Student: How does a binder cover a patch of oily side chains while also satisfying the polar backbone groups among them?

Tutor: That is the problem posed by this site on a LysR family transcriptional regulator from Hyphomicrobiales. The structures and binding effects here are all computed, not measured, and may be mistaken.

Student: The target sequence is: MDAEALNTFLTVYRQRGFSNAARVLNRTQPAISHRISLLEQELGIPLFERMSTGIALSQAGRVLLPYP

The starting nanobody, our first working design, is: QVQLVESGGGVVQPGRSLRLSCAASGSISGIRLLGWYRQAPGKQRELVASIAIDGSYTNYADSVKGRFTISRDNSKNTMYLQMNSLKPEDTAVYYCYALVISGLYASSSGTGFYWGQGTQVTVSS

Modelled complex:
């Protein structure tokens, strides 16, 4: 289980976007996206969905948010 | 700290059923996802089923779809795996797991993956 992938997911949430997370983590946006995809496979849940305007947090992904 | 305890394993004939239970205790308020993995001798651990803490999402491995059902008891901190139509290929140690998120960062105290000790399921003809 990849703790770095979980940190990447939470950073995308905290920074409100893949581009912002990539800057904070000193990675490319495709690298961030790939890491998230691997996490989704390991957990068996979608965290983000593709949309015509980009990628958005999925309904199932909202369950993993750190707030009540 | 979250503790997970599995139960319900055993030895059964093909075609029979077992129900596994996973009881969670300790600092459980941060649990976001619960699930089951299994590991057969000489193989890597594989995802069997998972369920979001609020019950809004479930997932199953293709090999168990239609035969296994994951569920939670809302009044208890207990998760179940109903395993029907068992096959010899289902023989494995079954582990429950929990994903806990207690802060905004993966390094936050208590955030991470927690595993039980495992329960043996043996399906033999």
């Amino acid at each position: 289980m990849d703790a770095e992938a979980l940190n990447t997911f939470l950073t995308v949430y905290r920074q409100r976007g893949f581009s912002n997370a990539a800057r904070v983590l000193n990675r490319t946006q495709p690298a961030i996206s790939h890491r998230i995809s691997l996490l989704e496979q390991e957990l068996g849940i979608p965290l983000f969905e593709r949309m015509s305007t980009g990628i958005a947090l999925s309904q199932a992904g909202r369950v993993l948010l750190p707030y009540p | 700290q979250v503790q997970l305890v599995e139960s319900g394993g055993g030895v059964v004939q093909p075609g029979r059923s077992l129900r596994l239970s996973c009881a969670a205790s300790g600092s459980i308020s941060g649990i976001r996802l619960l699930g089951w993995y299994r590991q057969a001798p000489g193989k890597q651990r594989e995802l069997v089923a998972s369920i979001a803490i609020d019950g809004s999402y479930t997932n199953y491995a293709d090999s168990v779809k239609g035969r296994f059902t994951i569920s939670r008891d809302n009044s208890k901190n207990t998760m179940y795996l109903q395993m029907n139509s068992l096959k010899p290929e289902d023989t494995a140690v079954y582990y429950c797991y929990a994903l806990v998120i207690s802060g905004l960062y993966a390094s936050s105290s208590g955030t991470g993956f927690y595993w039980g000790q495992g329960t043996q399921v043996t399906v033999s003809s």

Numbering is sequential along each chain. Edits name binder residues, and the residues they touch are the target's.

In CDR2, Y57 rests against the target's I45, P46 and A60. What happens to binding in the Y57R mutant?

Tutor: It likely goes down sharply. No reliable pose emerges, but a flexible, charged chain is presumably a poor substitute for a ring on this nonpolar patch.

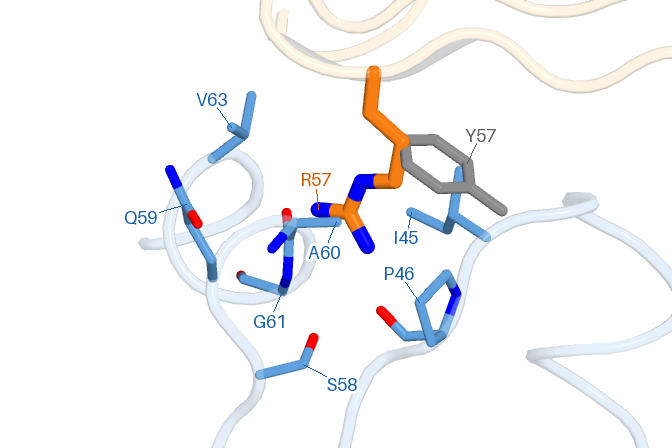
Y57R is overlaid on the earlier pose near I45, P46 and A60, with the old side chain gray, the new one orange and target residues blue. Each close-up shows one of several predicted models, with close polar atoms joined by dashes; the text counts only contacts that most of the models share.

Student: L99 in CDR3 touches the target's L43 and L64. Verdict on L99W?

Tutor: Detrimental, by prediction. The pose is uncertain, though tryptophan may be too bulky to sit between those leucines.

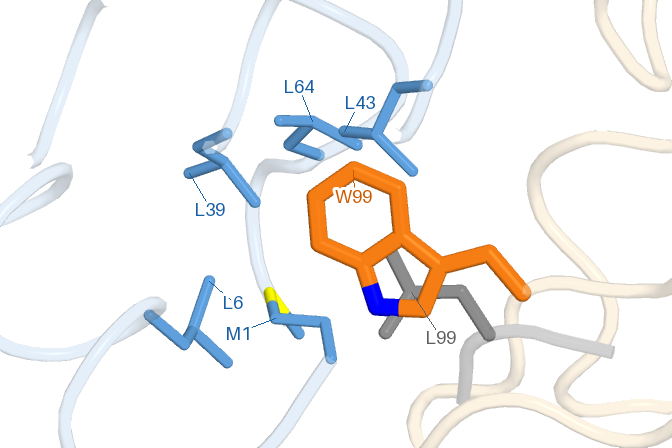
L99W is shown with target L6, L43 and L64.

Student: Back at the ring covering I45, P46 and A60, how does Y57K change binding?

Tutor: It is expected to erode binding severely. Again there is no dependable pose, and lysine probably shares arginine's drawbacks: a charge and no aromatic face.

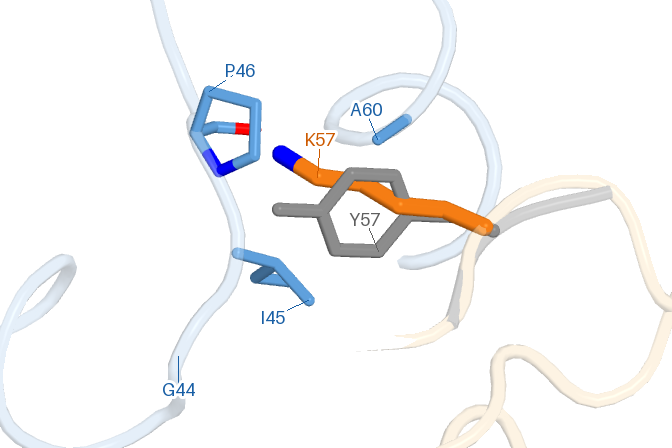
Y57K is overlaid on the earlier pose beside target I45, P46 and A60.

Student: Y97 in CDR3 only grazes the target's L43. What do you predict for target engagement with Y97F?

Tutor: Probably much stronger engagement, so this becomes the working design. F97 meets the target's M1, while the binder's D54 gains contact with V63 and its I101 with L6. Removing the hydroxyl may let the ring settle into oily surroundings without burying a polar group.

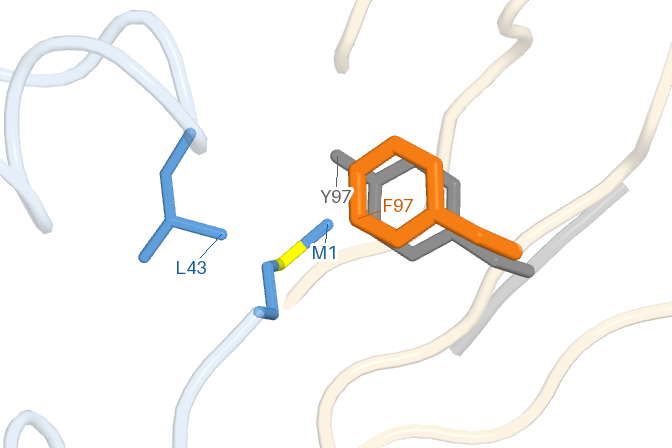
Y97F is shown with target M1 and L43.

Student: S50 in CDR2 hydrogen-bonds to the target's L43 backbone, and G112 in CDR3 brushes L6. What happens with S50G+G112I?

Tutor: Binding likely falls steeply, and no trustworthy pose remains. Glycine lacks serine's hydroxyl, and isoleucine could strain CDR3, but the two effects cannot be separated.

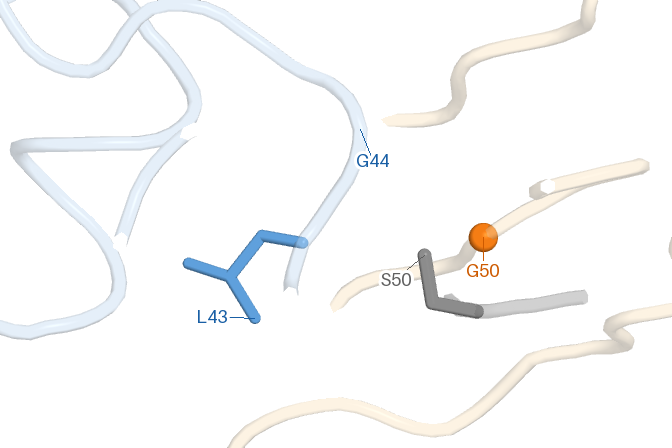
S50G is shown with target L43 and G44.

Student: L104 in CDR3 lies against the target's Y13, R14 and P66, and its backbone hydrogen-bonds to R14. Verdict on L104V?

Tutor: Strongly detrimental, as modelled. V104 merely skims P66, the R14 bond is gone, and the binder's R32 loses its bond to V63. Valine is shorter and branches nearer the backbone, so it probably cannot hold the loop in place.

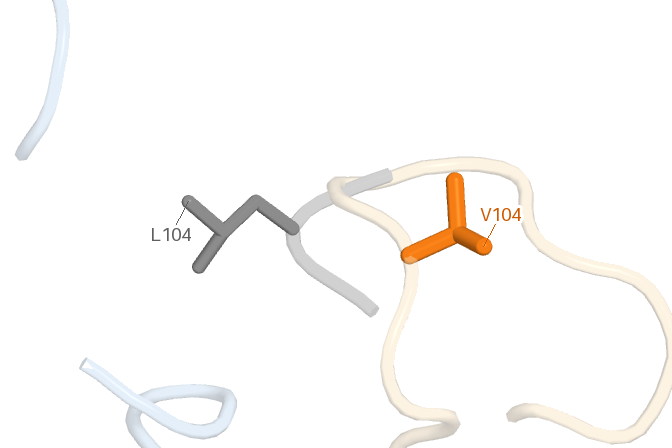
L104V is shown with the old binder overlaid on the new pose and no target residue near enough to draw.

Student: In this working design, L99 touches the target's L6 and L64. How does L99F change binding?

Tutor: It erodes predicted binding. F99 adds M1 and L43, but the binder's R32 no longer leans on L64, nor its A52 on V63. As with tryptophan, extra bulk may disturb the surrounding fit.

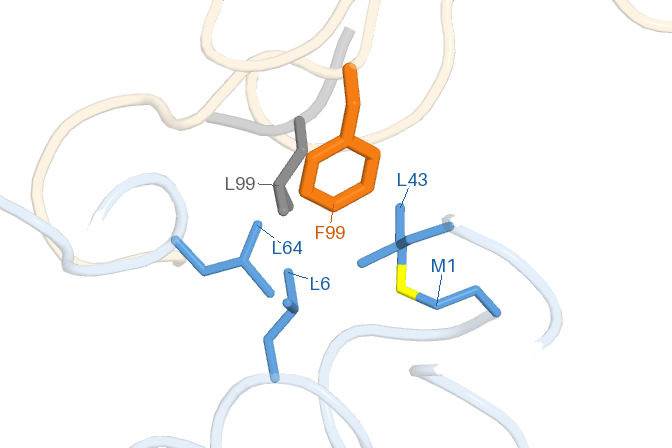
L99F is shown with target M1, L6, L43 and L64.

Student: G30 in CDR1 has no lasting target contact, and S56 in CDR2 grazes V63. What is the consequence of G30Y+S56V?

Tutor: Probably stronger engagement, and both edits join the working design. Y30 rests on the target's P66, V56 makes no steady contact, and the binder's L104 reaches Y67. Aromatic rings pair well with proline, a plausible explanation, but neither edit is tested alone.

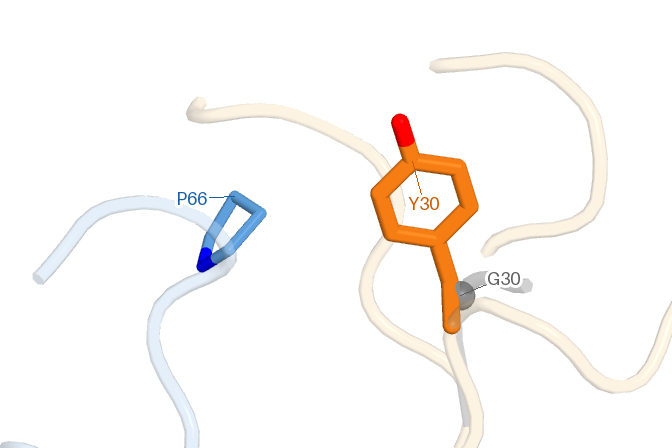
G30Y is shown with target P66.

Student: Y57 still covers I45, P46 and A60. What happens with Y57R on this background?

Tutor: Binding likely drops sharply again, with no convincing pose. The added edits apparently cannot make up for the ring.

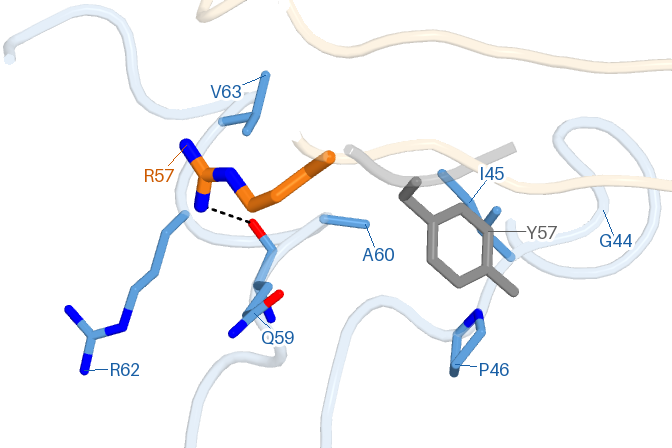
Y57R is shown near target I45, P46 and A60.

Student: R32 in CDR1 hydrogen-bonds to the target backbone at V63 and L65 and leans on L64. Verdict on R32G?

Tutor: Predicted to be detrimental. G32 scarcely reaches V63 and L64. The binder's Y30 takes over both backbone bonds, yet its L99 and I101 lose contact with L64. Arginine may therefore support the nearby packing as well as supplying hydrogen bonds.

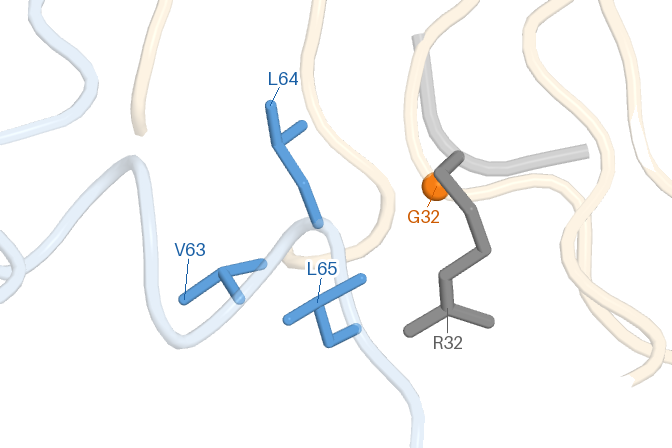
R32G is shown with target V63, L64 and L65.

Student: Y105 in CDR3 lies against the target's R14. How does Y105T change binding?

Tutor: It should erode binding, the prediction says. T105 only brushes L10 and R14. A ring offers arginine a broad face, possibly with a cation–π attraction, which threonine cannot supply.

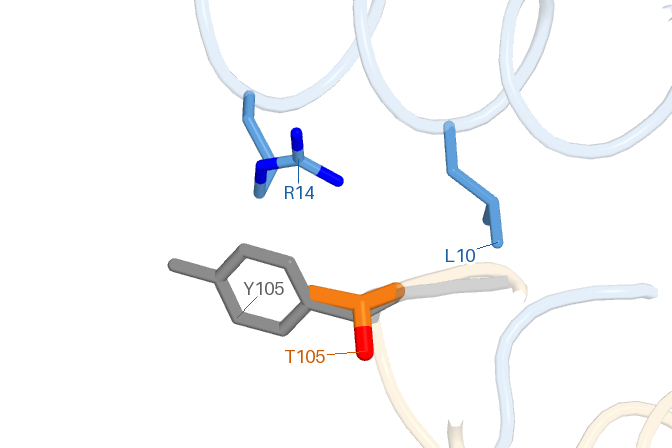
Y105T is shown with target L10 and R14.

Student: L99 now touches the target's L6, L43 and L64. What do you predict for L99V?

Tutor: Probably no real change in engagement, so leucine stays. V99 keeps only L43, and the binder's F113 shifts from L43 to L39. The contacts don't explain why this costs so little, but the position seems to tolerate shrinking better than growing.

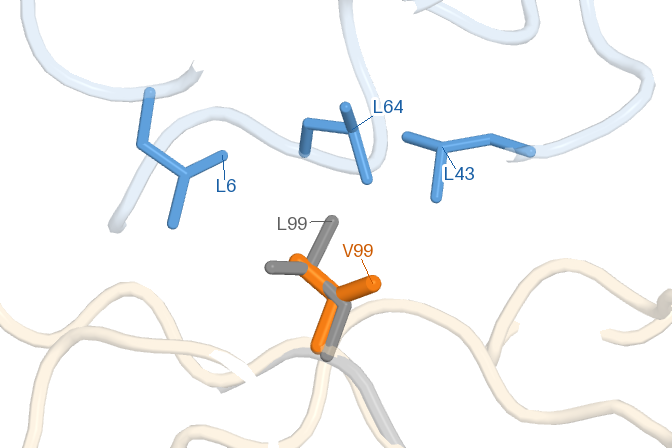
L99V is shown with target L6, L43 and L64.

Student: A52 in CDR2 touches the target's V63. What happens with A52L?

Tutor: Binding likely goes up, and the edit enters the working design. L52 contacts I45, A60, V63 and L64, while the binder's Y57 gives up A60. Leucine appears to fill a nonpolar hollow that alanine left partly empty.

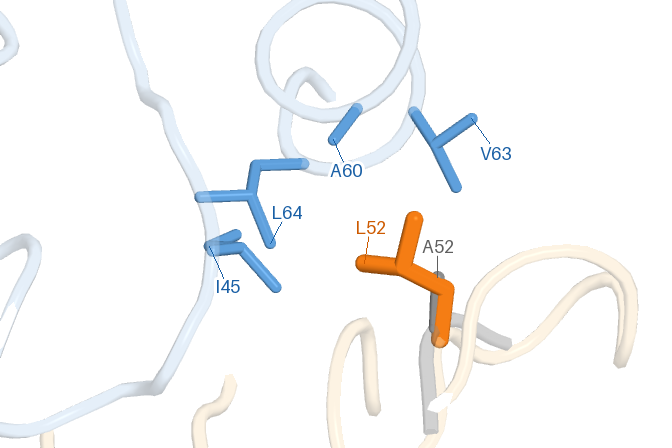
A52L is shown with target I45, A60, V63 and L64.

Student: In CDR3, I101 touches the target's L6 and L64, and F113 touches M1 and L43. Verdict on I101V+F113D?

Tutor: Neutral in the predictions, so neither is kept. V101 makes only glancing contacts. D113 loses L43 but still touches M1 and hydrogen-bonds to its backbone. That bond might offset the lost packing, though the individual effects are unknown.

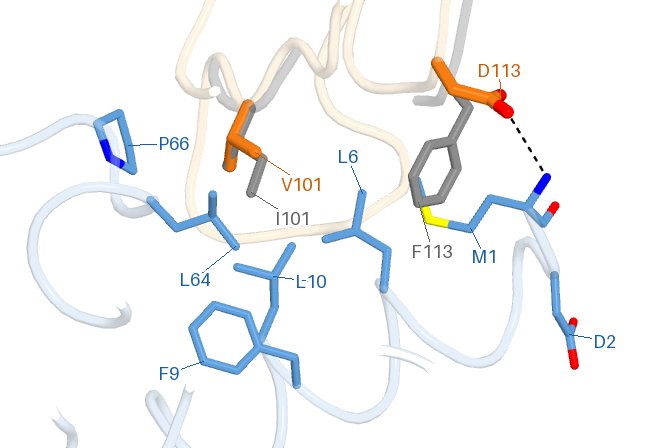
I101V and F113D are shown with target M1, L6, L10, L64 and P66.

Student: With L52 in place, Y57 touches just I45 and P46. How does Y57R change binding here?

Tutor: It is still expected to erode binding, though less severely. R57 hydrogen-bonds to the target's Q59 and touches A60, but leaves I45 and P46. Perhaps L52 cushions the loss by covering I45 itself.

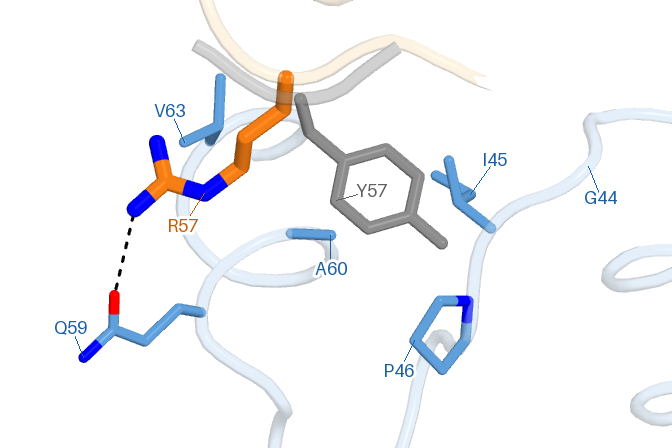
Y57R is shown with target I45, P46, Q59 and A60.

Student: I101 sits against the target's L6 and L64. What is the consequence of I101F?

Tutor: Probably weaker engagement. F101 keeps both and adds F9, L10 and P66, so the contacts alone don't account for the decline. The rigid ring may fit only with strain.

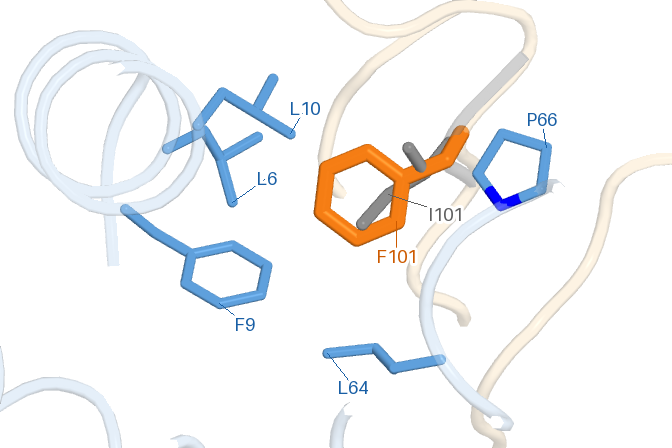
I101F is shown with target L6, F9, L10, L64 and P66.

Student: L34 in CDR1 has no steady contact with the target. What happens with L34M?

Tutor: Binding likely stays put, and L34 is retained. M34 makes no lasting contact either. Despite a few added contacts elsewhere, swapping similar side chains away from the interface seems to matter little.

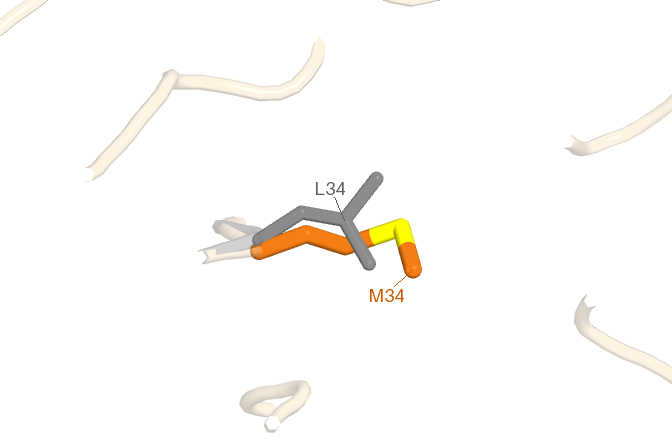
L34M is shown with no target residue near enough to draw.

Student: Which design comes out best overall?

Tutor: The one carrying G30Y+A52L+S56V+Y97F. It has a confidently modelled interface and is predicted to bind far better than the start.

Its sequence is: QVQLVESGGGVVQPGRSLRLSCAASGSISYIRLLGWYRQAPGKQRELVASILIDGVYTNYADSVKGRFTISRDNSKNTMYLQMNSLKPEDTAVYYCFALVISGLYASSSGTGFYWGQGTQVTVSS

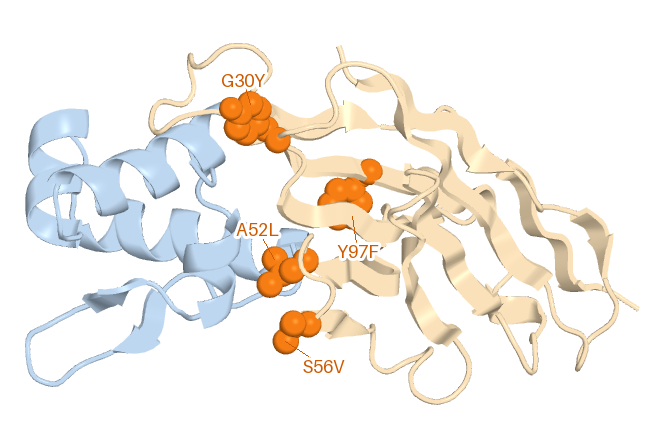
The final complex has the target in pale blue, the binder in pale orange and the changed side chains as orange spheres.

Student: So what does this target want from a binder?

Tutor: The predictions favor closely fitted nonpolar side chains over the target's L6, L43, I45, V63 and L64. On the binder, that means leucine at 52, leucine or valine at 99, isoleucine at 101, and phenylalanine over tyrosine at 97. They favor Y57 on the target's I45 and P46, L104 against Y13 and R14, and Y105 against R14. Y30 on P66 may help, though it is only seen alongside V56.

The target's backbone takes hydrogen bonds from the binder's R32 at V63 and L65, from Y37 at E42, and from S50 at L43. Of those three, only R32 is tested alone.

The predictions disfavor a positive charge at binder position 57, aromatic bulk at 99 or 101, and cutting back 32, 104 or 105. Extra contact seems to help only where the side chain has room.